The target is an EB domain-containing protein from mosquitoes (Culicidae), possibly a single domain of it. Its site is built mostly from loops and mixes hydrophobic with charged side chains.

Target sequence: MTSSDIQLLMIGATVTIADGLLLGDTCQHDMDCSDSVKGSYCTLEGTCECSPFYVRLNESSCLPSQLLESECSLSEQCSMRVANSSCIGGRCQCDGGFLQFRKHTCLSRK

Starting minibinder, 82 residues: GLDIFDRLFDELGGDEDDLEFLIDEIIIAYKIMRKSRRAEYYRRLMIRYIRRLIRILRKLIGKSAKYRRLYRRAKRFLRKIQ

Predicted starting complex, target first:
Amino acid sequence: MTSSDIQLLMIGATVTIADGLLLGDTCQHDMDCSDSVKGSYCTLEGTCECSPFYVRLNESSCLPSQLLESECSLSEQCSMRVANSSCIGGRCQCDGGFLQFRKHTCLSRK
Amino acid sequence: GLDIFDRLFDELGGDEDDLEFLIDEIIIAYKIMRKSRRAEYYRRLMIRYIRRLIRILRKLIGKSAKYRRLYRRAKRFLRKIQ
């Protein structure tokens, strides 16, 4: 099977096999993206991207931004909404040198 | 809608600091999203969220001057964008 044959087969067969789209794939409607990648949408440019306030983990995953104390996998999930915070031990926490105020603010000790 | 805001309403309490944060976040989100391809969609979505917040604040305006100030601030924002 040559590369051209594989691509031709993939267009005809894999389009009928694949149910969902990945980030960066062409789309026409938000549901084309969001059915397979939660927290994604179809942009004006016609490609799937993570919705505002979601963090891209990889081409198949958008992770929600989080407040302090919430579960996380990436520090960007925390720092997107709460300055001076990171994902520590699987939860958003203030960085060293900062004190937590409510779930949404990390205050400098000084 | 934006699932993130639904979760914020669920996770945050109704005290003055939490409600102020919600107002700030809605206003910030609107300012960012009005410059996007989907500006009209996000405008309608922010209207829904700010109206929900106004309903909560209306029940609280008798409790403090800060709740009243937040209520007036939320209503001003709604008038600006609807």

Initially, the binder's first two helices cover target Phe53 and Leu67, its acidic residues pair with target Arg81 and Arg102, and a loop reaches target Asp30. All structures and binding changes here come from computational prediction, not laboratory measurement.

## Variant 1: F21D and A29P

With F21D and A29P, predicted association is strongly disfavored relative to the start. Binder Phe21 originally rests against target Leu67 and His104, and Ala29 against target Phe53; the variant cannot be placed reliably. Burying a charge or breaking helix 2 with proline could each be responsible.

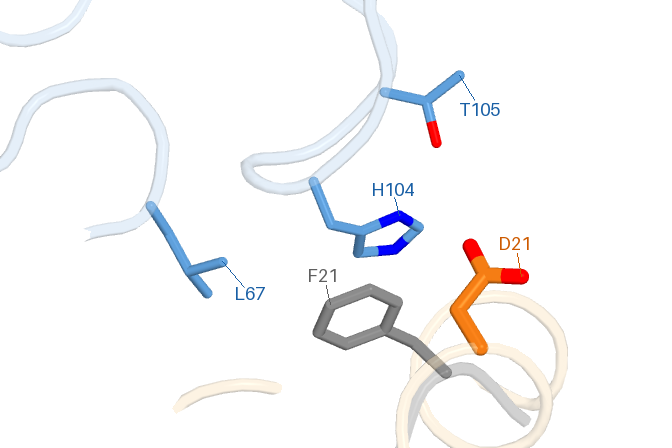
F21D overlaid on the earlier pose near target Leu67, His104 and Thr105, with the old side chain gray, the new orange and target residues blue. These views use one predicted model apiece and draw its polar contacts as dashes; the text follows the consensus of the predictions, so the two can differ.

## Variant 2: D18Q and A29L

The D18Q/A29L variant's predicted affinity falls sharply, and its binding mode is uncertain. Binder Asp18 only grazes target Arg102 and His104, whereas Ala29 sits against target Phe53. Leucine may crowd that ring, though the lost charge could also matter.

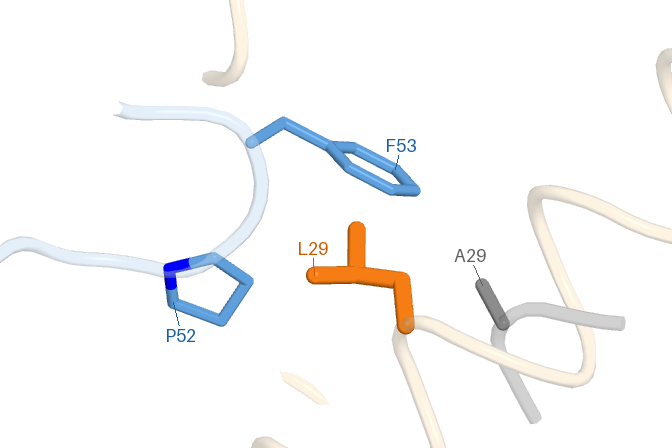
A29L beside target Pro52 and Phe53.

## Variant 3: I28R

I28R greatly strengthens predicted binding and enters the running best. In helix 2, Ile28 makes no persistent contact, but arginine lies against target Phe53 and hydrogen-bonds to the Met80 backbone. Its reach and polar tip apparently outweigh repulsion from nearby target Arg81.

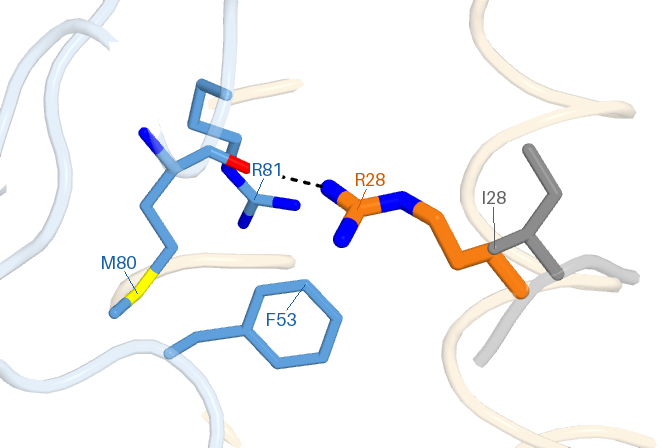
I28R with target Phe53, Met80 and Arg81.

## Variant 4: L8W

L8W substantially destabilizes the modelled complex. Both side chains reach from helix 1 to target Leu67 and Arg81. Although new contacts appear elsewhere, binder Arg28 and Arg37 lose hydrogen bonds to the target backbone at Met80 and Leu44, suggesting that the bulky indole shifts the fit.

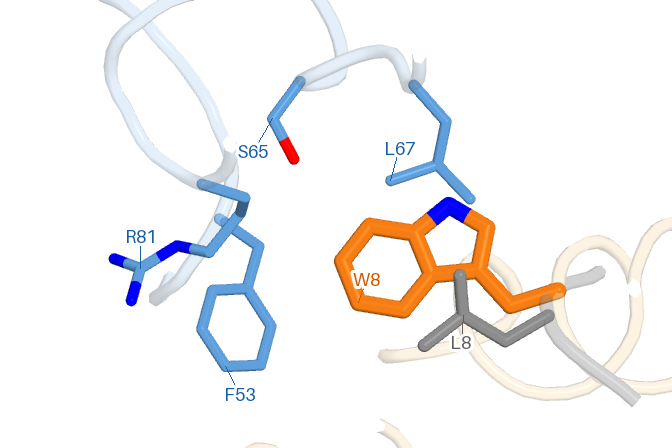
L8W among target Phe53, Ser65, Leu67 and Arg81.

## Variant 5: F5Y and F21H

Introduced together, F5Y and F21H are a major setback for predicted binding. Binder Tyr5 keeps target Phe53 and adds a hydrogen bond to the Pro52 backbone. Binder His21 retains target His104 but loses Leu67, as does binder Leu8. Poorer hydrophobic coverage is a plausible cause.

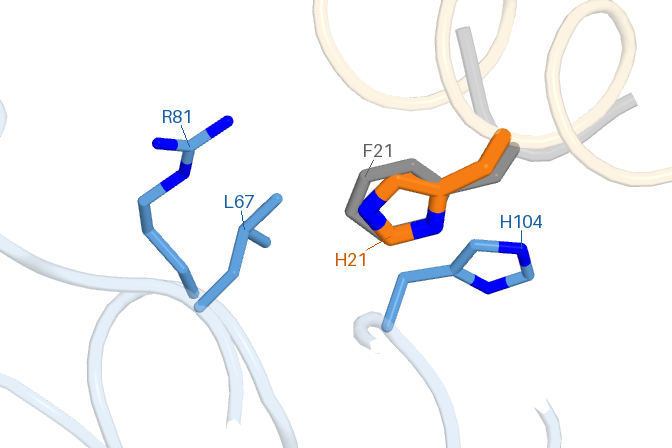
F21H near target Leu67, Arg81 and His104.

## Variant 6: L45V

For the binder carrying L45V, predicted association is on par with the running best. Neither side chain at this helix 3 position steadily contacts the target, which probably explains the tolerance. The replacement is not kept.

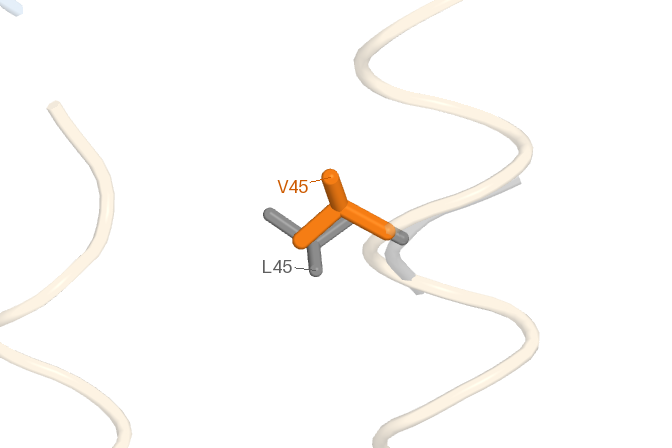
L45V, with no target residue close enough to draw.

## Variant 7: L8Y

The L8Y variant's computed affinity decreases greatly. Tyrosine preserves leucine's contact with target Leu67 but not Arg81, and binder Ile4 leaves target Tyr54. Like tryptophan, it seems too bulky for this position.

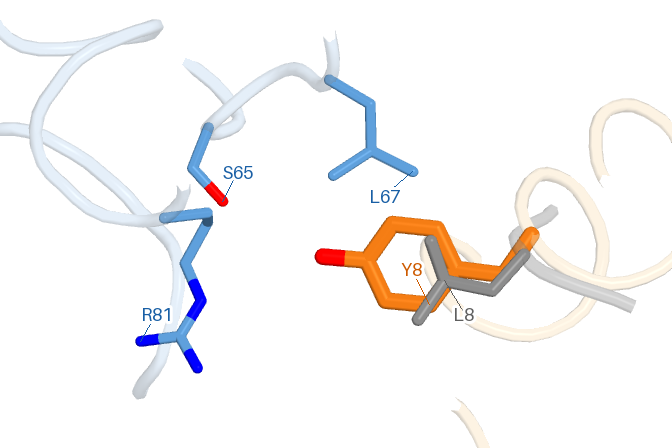
L8Y beside target Ser65, Leu67 and Arg81.

## Variant 8: E25D and R37E

E25D with R37E weakens predicted binding. The shorter Asp25 keeps the salt bridge to target Arg81. In the binder loop, Glu37 trades a hydrogen bond to the target Thr43 backbone for one to Tyr41. Binder Arg28 and Ile32 lose packing against target Phe53 and Pro52, respectively, which may explain the decline.

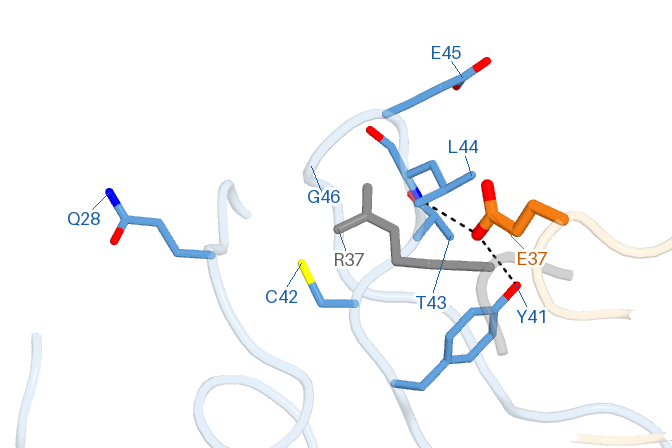
R37E near target Tyr41, Thr43 and Leu44.

## Variant 9: F5M and E25N

The computed outcome of F5M with E25N is a much less stable complex. Binder Met5 only brushes target Phe53, where Phe5 packs, and Asn25 reduces the salt bridge with target Arg81 to a neutral hydrogen bond. Binder Met33 also leaves target Phe53. Neither replacement is tested alone.

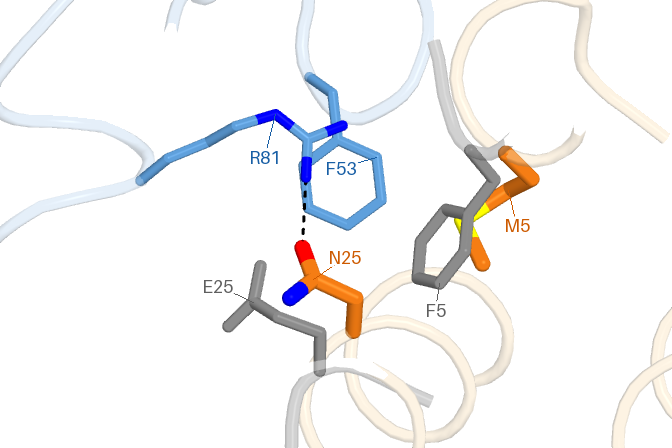
E25N and F5M with target Phe53 and Arg81.

## Variant 10: R28Q and I32L

In this binder, R28Q and I32L are a severe setback for predicted binding, and no dependable pose emerges. Glutamine may fail to reproduce Arg28's contacts with target Phe53 and Met80, while leucine may fit target Pro52 and Phe53 less well than Ile32.

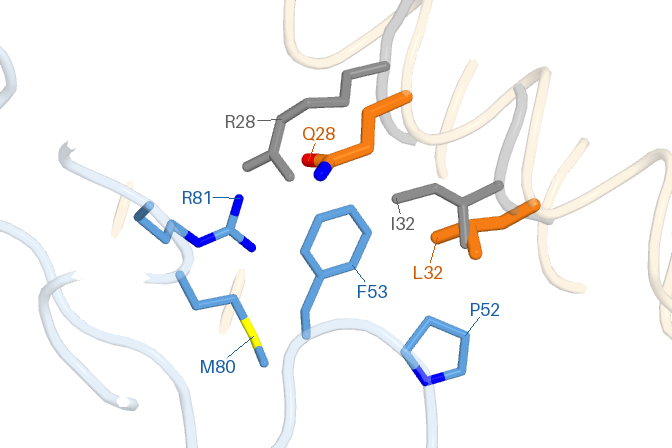
R28Q and I32L with target Pro52, Phe53, Met80 and Arg81.

## Variant 11: R7Y and D15S

With R7Y and D15S, predicted association is favored over the running best, and both are carried forward. Binder Arg7 offers a hydrogen bond to target Gln66; tyrosine instead packs against Gln66 and Leu67 and hydrogen-bonds to Ser70 and the Leu67 backbone. Binder Ser15 gives up a salt bridge to target Arg102, while binder Glu11 gains one to target Lys103. The added contacts plausibly outweigh the loss.

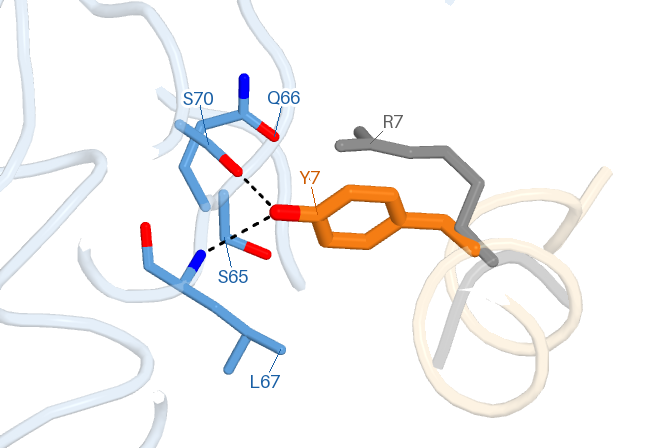
R7Y with target Ser65, Gln66, Leu67 and Ser70.

## Variant 12: F5M and D17E

The F5M/D17E variant's predicted affinity increases, making it the running best. Binder position 5 now lacks steady target contact with either side chain. Glu17 preserves aspartate's packing against target Phe101 and salt bridge to Arg102, and its longer chain also lies along Arg102. The binder Ile4 backbone gains a hydrogen bond to target Arg81. Either replacement could contribute.

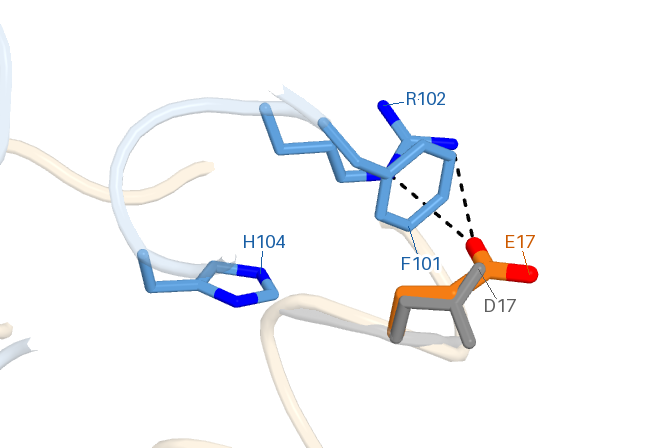
D17E beside target Phe101, Arg102 and His104.

## Variant 13: R38K

R38K greatly weakens predicted binding. Binder Arg38 packs against target Asp30 and forms a salt bridge with it, whereas the lysine variant has no reliable placement. Charge alone seems insufficient; arginine's flat, branched tip may suit the carboxylate better.

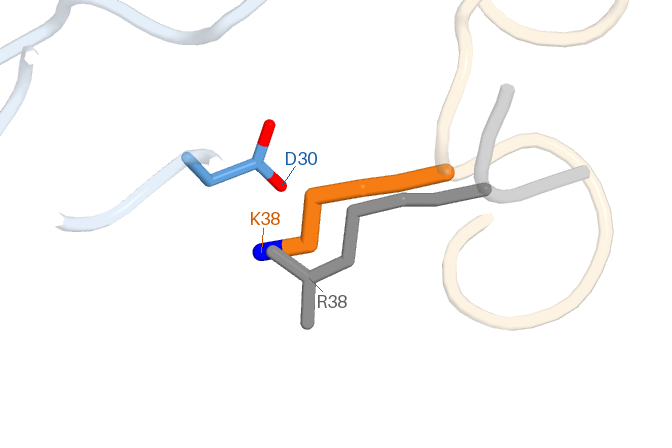
R38K with target Asp30.

## Variant 14: D18S

D18S markedly destabilizes the modelled complex. In the running best, Asp18 forms a salt bridge with target Arg102 and a hydrogen bond with His104. Serine keeps only the latter, and binder Ser15 loses a hydrogen bond to Arg102. Negative charge appears important here.

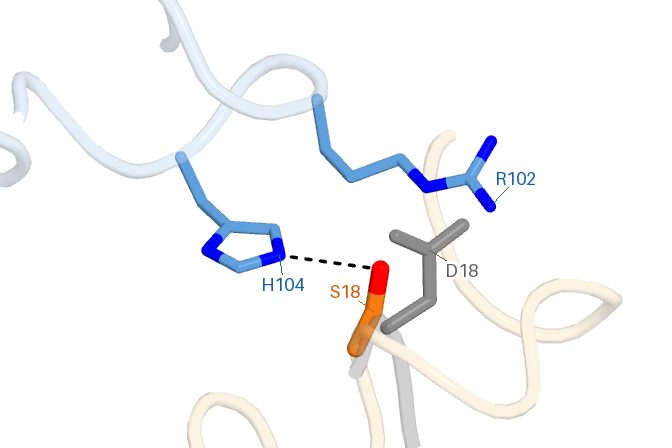
D18S near target Arg102 and His104.

## Variant 15: E17M and R37Y

Together, E17M and R37Y are a large setback for expected binding. Binder Met17 touches target Phe101 and Leu107 but forfeits the Arg102 salt bridge. Binder Tyr37 packs against target Thr43 and Leu44 without arginine's hydrogen bonds to their backbone and that of Gln28. Packing apparently cannot replace these polar contacts.

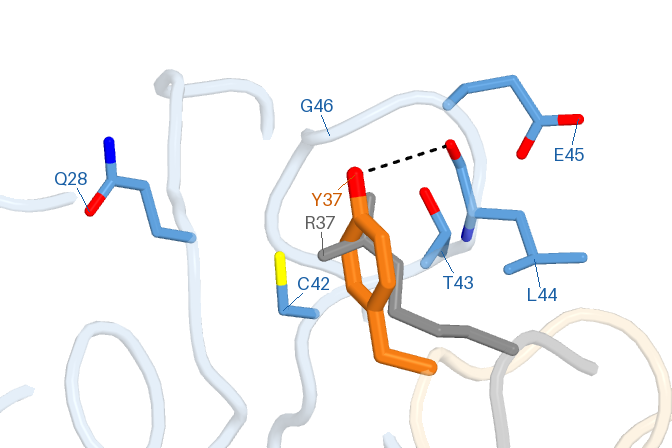
R37Y near target Gln28, Thr43 and Leu44.

## Variant 16: R28I and R37F

For the binder carrying R28I and R37F, predicted association is strongly disfavored relative to the running best. Ile28 scarcely reaches target Phe53, while Phe37 keeps only the packing against target Leu44. Neither side chain can hydrogen-bond to the target backbone as the arginines do, a likely cause.

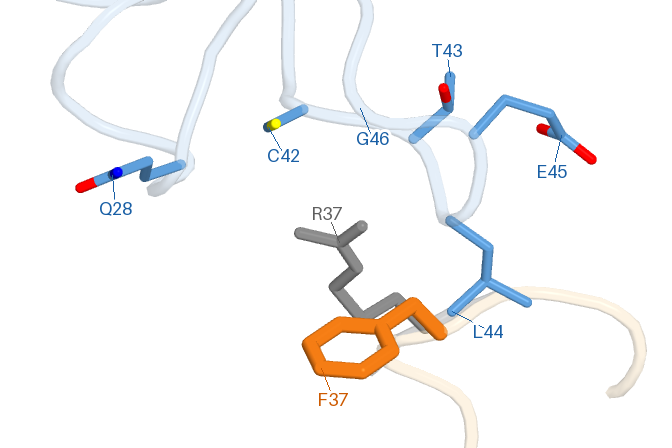
R37F near target Gln28, Thr43 and Leu44.

## Variant 17: I4W

The I4W variant's predicted affinity decreases. Tryptophan still contacts target Phe53 and Tyr54, but packing against target Arg81 replaces the hydrogen bond from the binder backbone. The larger ring may displace the start of helix 1.

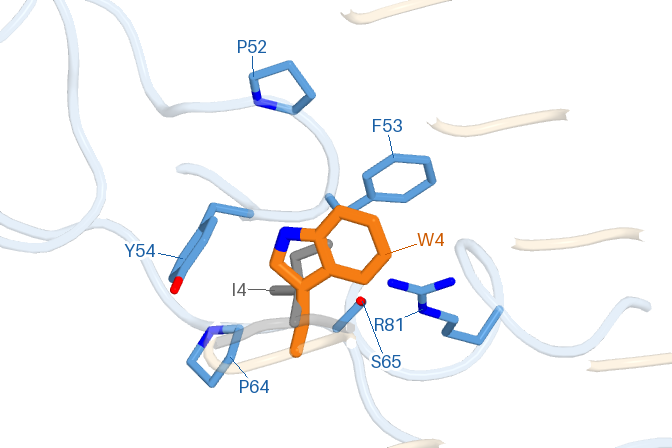
I4W among target Phe53, Tyr54 and Arg81.

## Variant 18: Y7R and R28I

Y7R with R28I sharply weakens computed binding. Binder Arg7 replaces tyrosine's network with just a hydrogen bond to target Gln66, and Ile28 touches target Phe53 without bonding to Met80. Binder Glu11 also loses target Leu67 and Lys103. These reversals are consistent with the earlier gains.

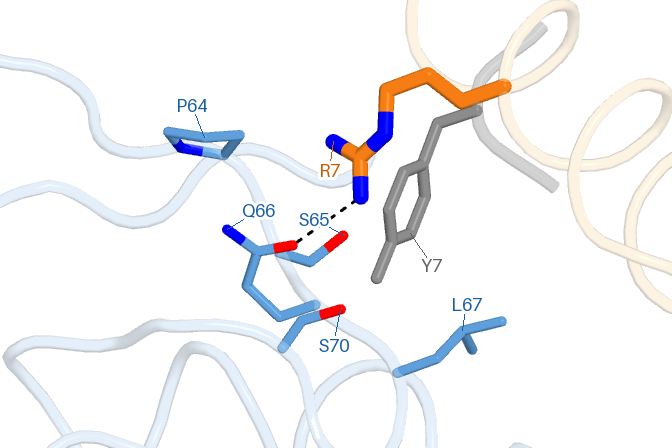
Y7R beside target Gln66, Leu67 and Ser70.

## Variant 19: L12I

The predicted outcome of L12I is a far less stable complex. Leu12, in a binder loop, rests on target Leu67; isoleucine merely skims Leu67 and His104. Binder Ile4 loses its hydrogen bond to target Arg81, and Glu17 its packing against target Arg102. Branching nearer the backbone may spoil a close fit.

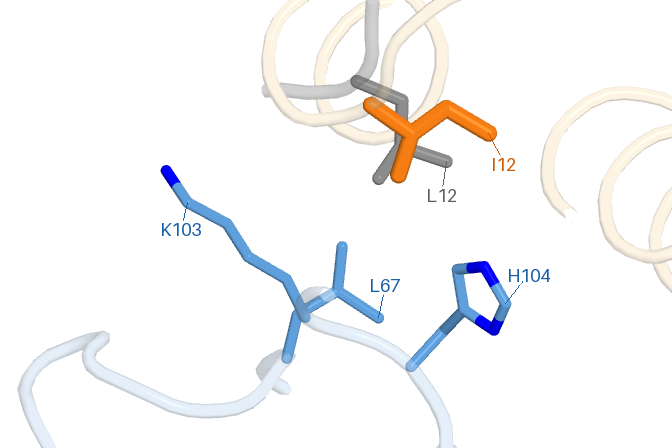
L12I near target Leu67, Lys103 and His104.

## What the predictions favor

The best design overall is variant 12, which carries F5M, R7Y, D15S, D17E and I28R. Its interface is confidently modelled, and its predicted binding is far better than that of the start.

Final sequence: GLDIMDYLFDELGGSEEDLEFLIDEIIRAYKIMRKSRRAEYYRRLMIRYIRRLIRILRKLIGKSAKYRRLYRRAKRFLRKIQ

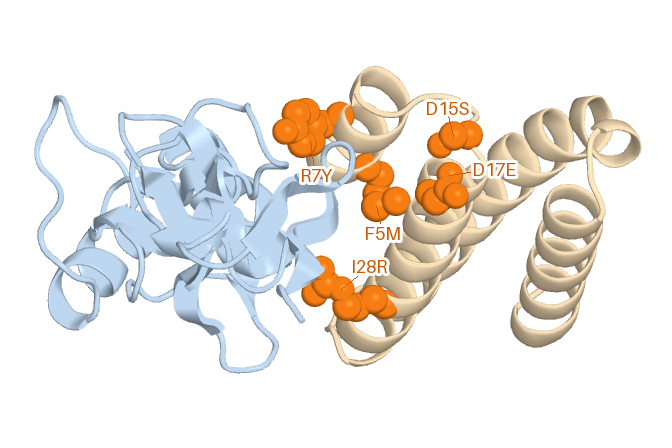
The final complex, with the target pale blue, the binder pale orange and side chains that differ from the start as orange spheres.

The predictions favor closely fitted hydrophobic coverage of two target residues: Phe53, by binder Ile4, Ala29, Ile32 and Met33, and Leu67, by binder Tyr7, Leu8, Leu12 and Phe21. Around these, they favor acidic side chains at binder positions 11, 17, 18 and 25, facing target Lys103, Arg102 and Arg81. Arginine is preferred at binder positions 28 and 37, where it hydrogen-bonds to the target backbone, and at 38, opposite target Asp30. Single replacements support the preferences at 4, 8, 12, 18, 28 and 38; the others rest on paired replacements or modelled contacts alone.

The predictions disfavor large aromatics at binder positions 4 and 8 and the removal of charge at 18. Even conservative exchanges, such as isoleucine at 12 or lysine at 38, carry large predicted costs, so side-chain shape appears to matter alongside charge and hydrophobicity.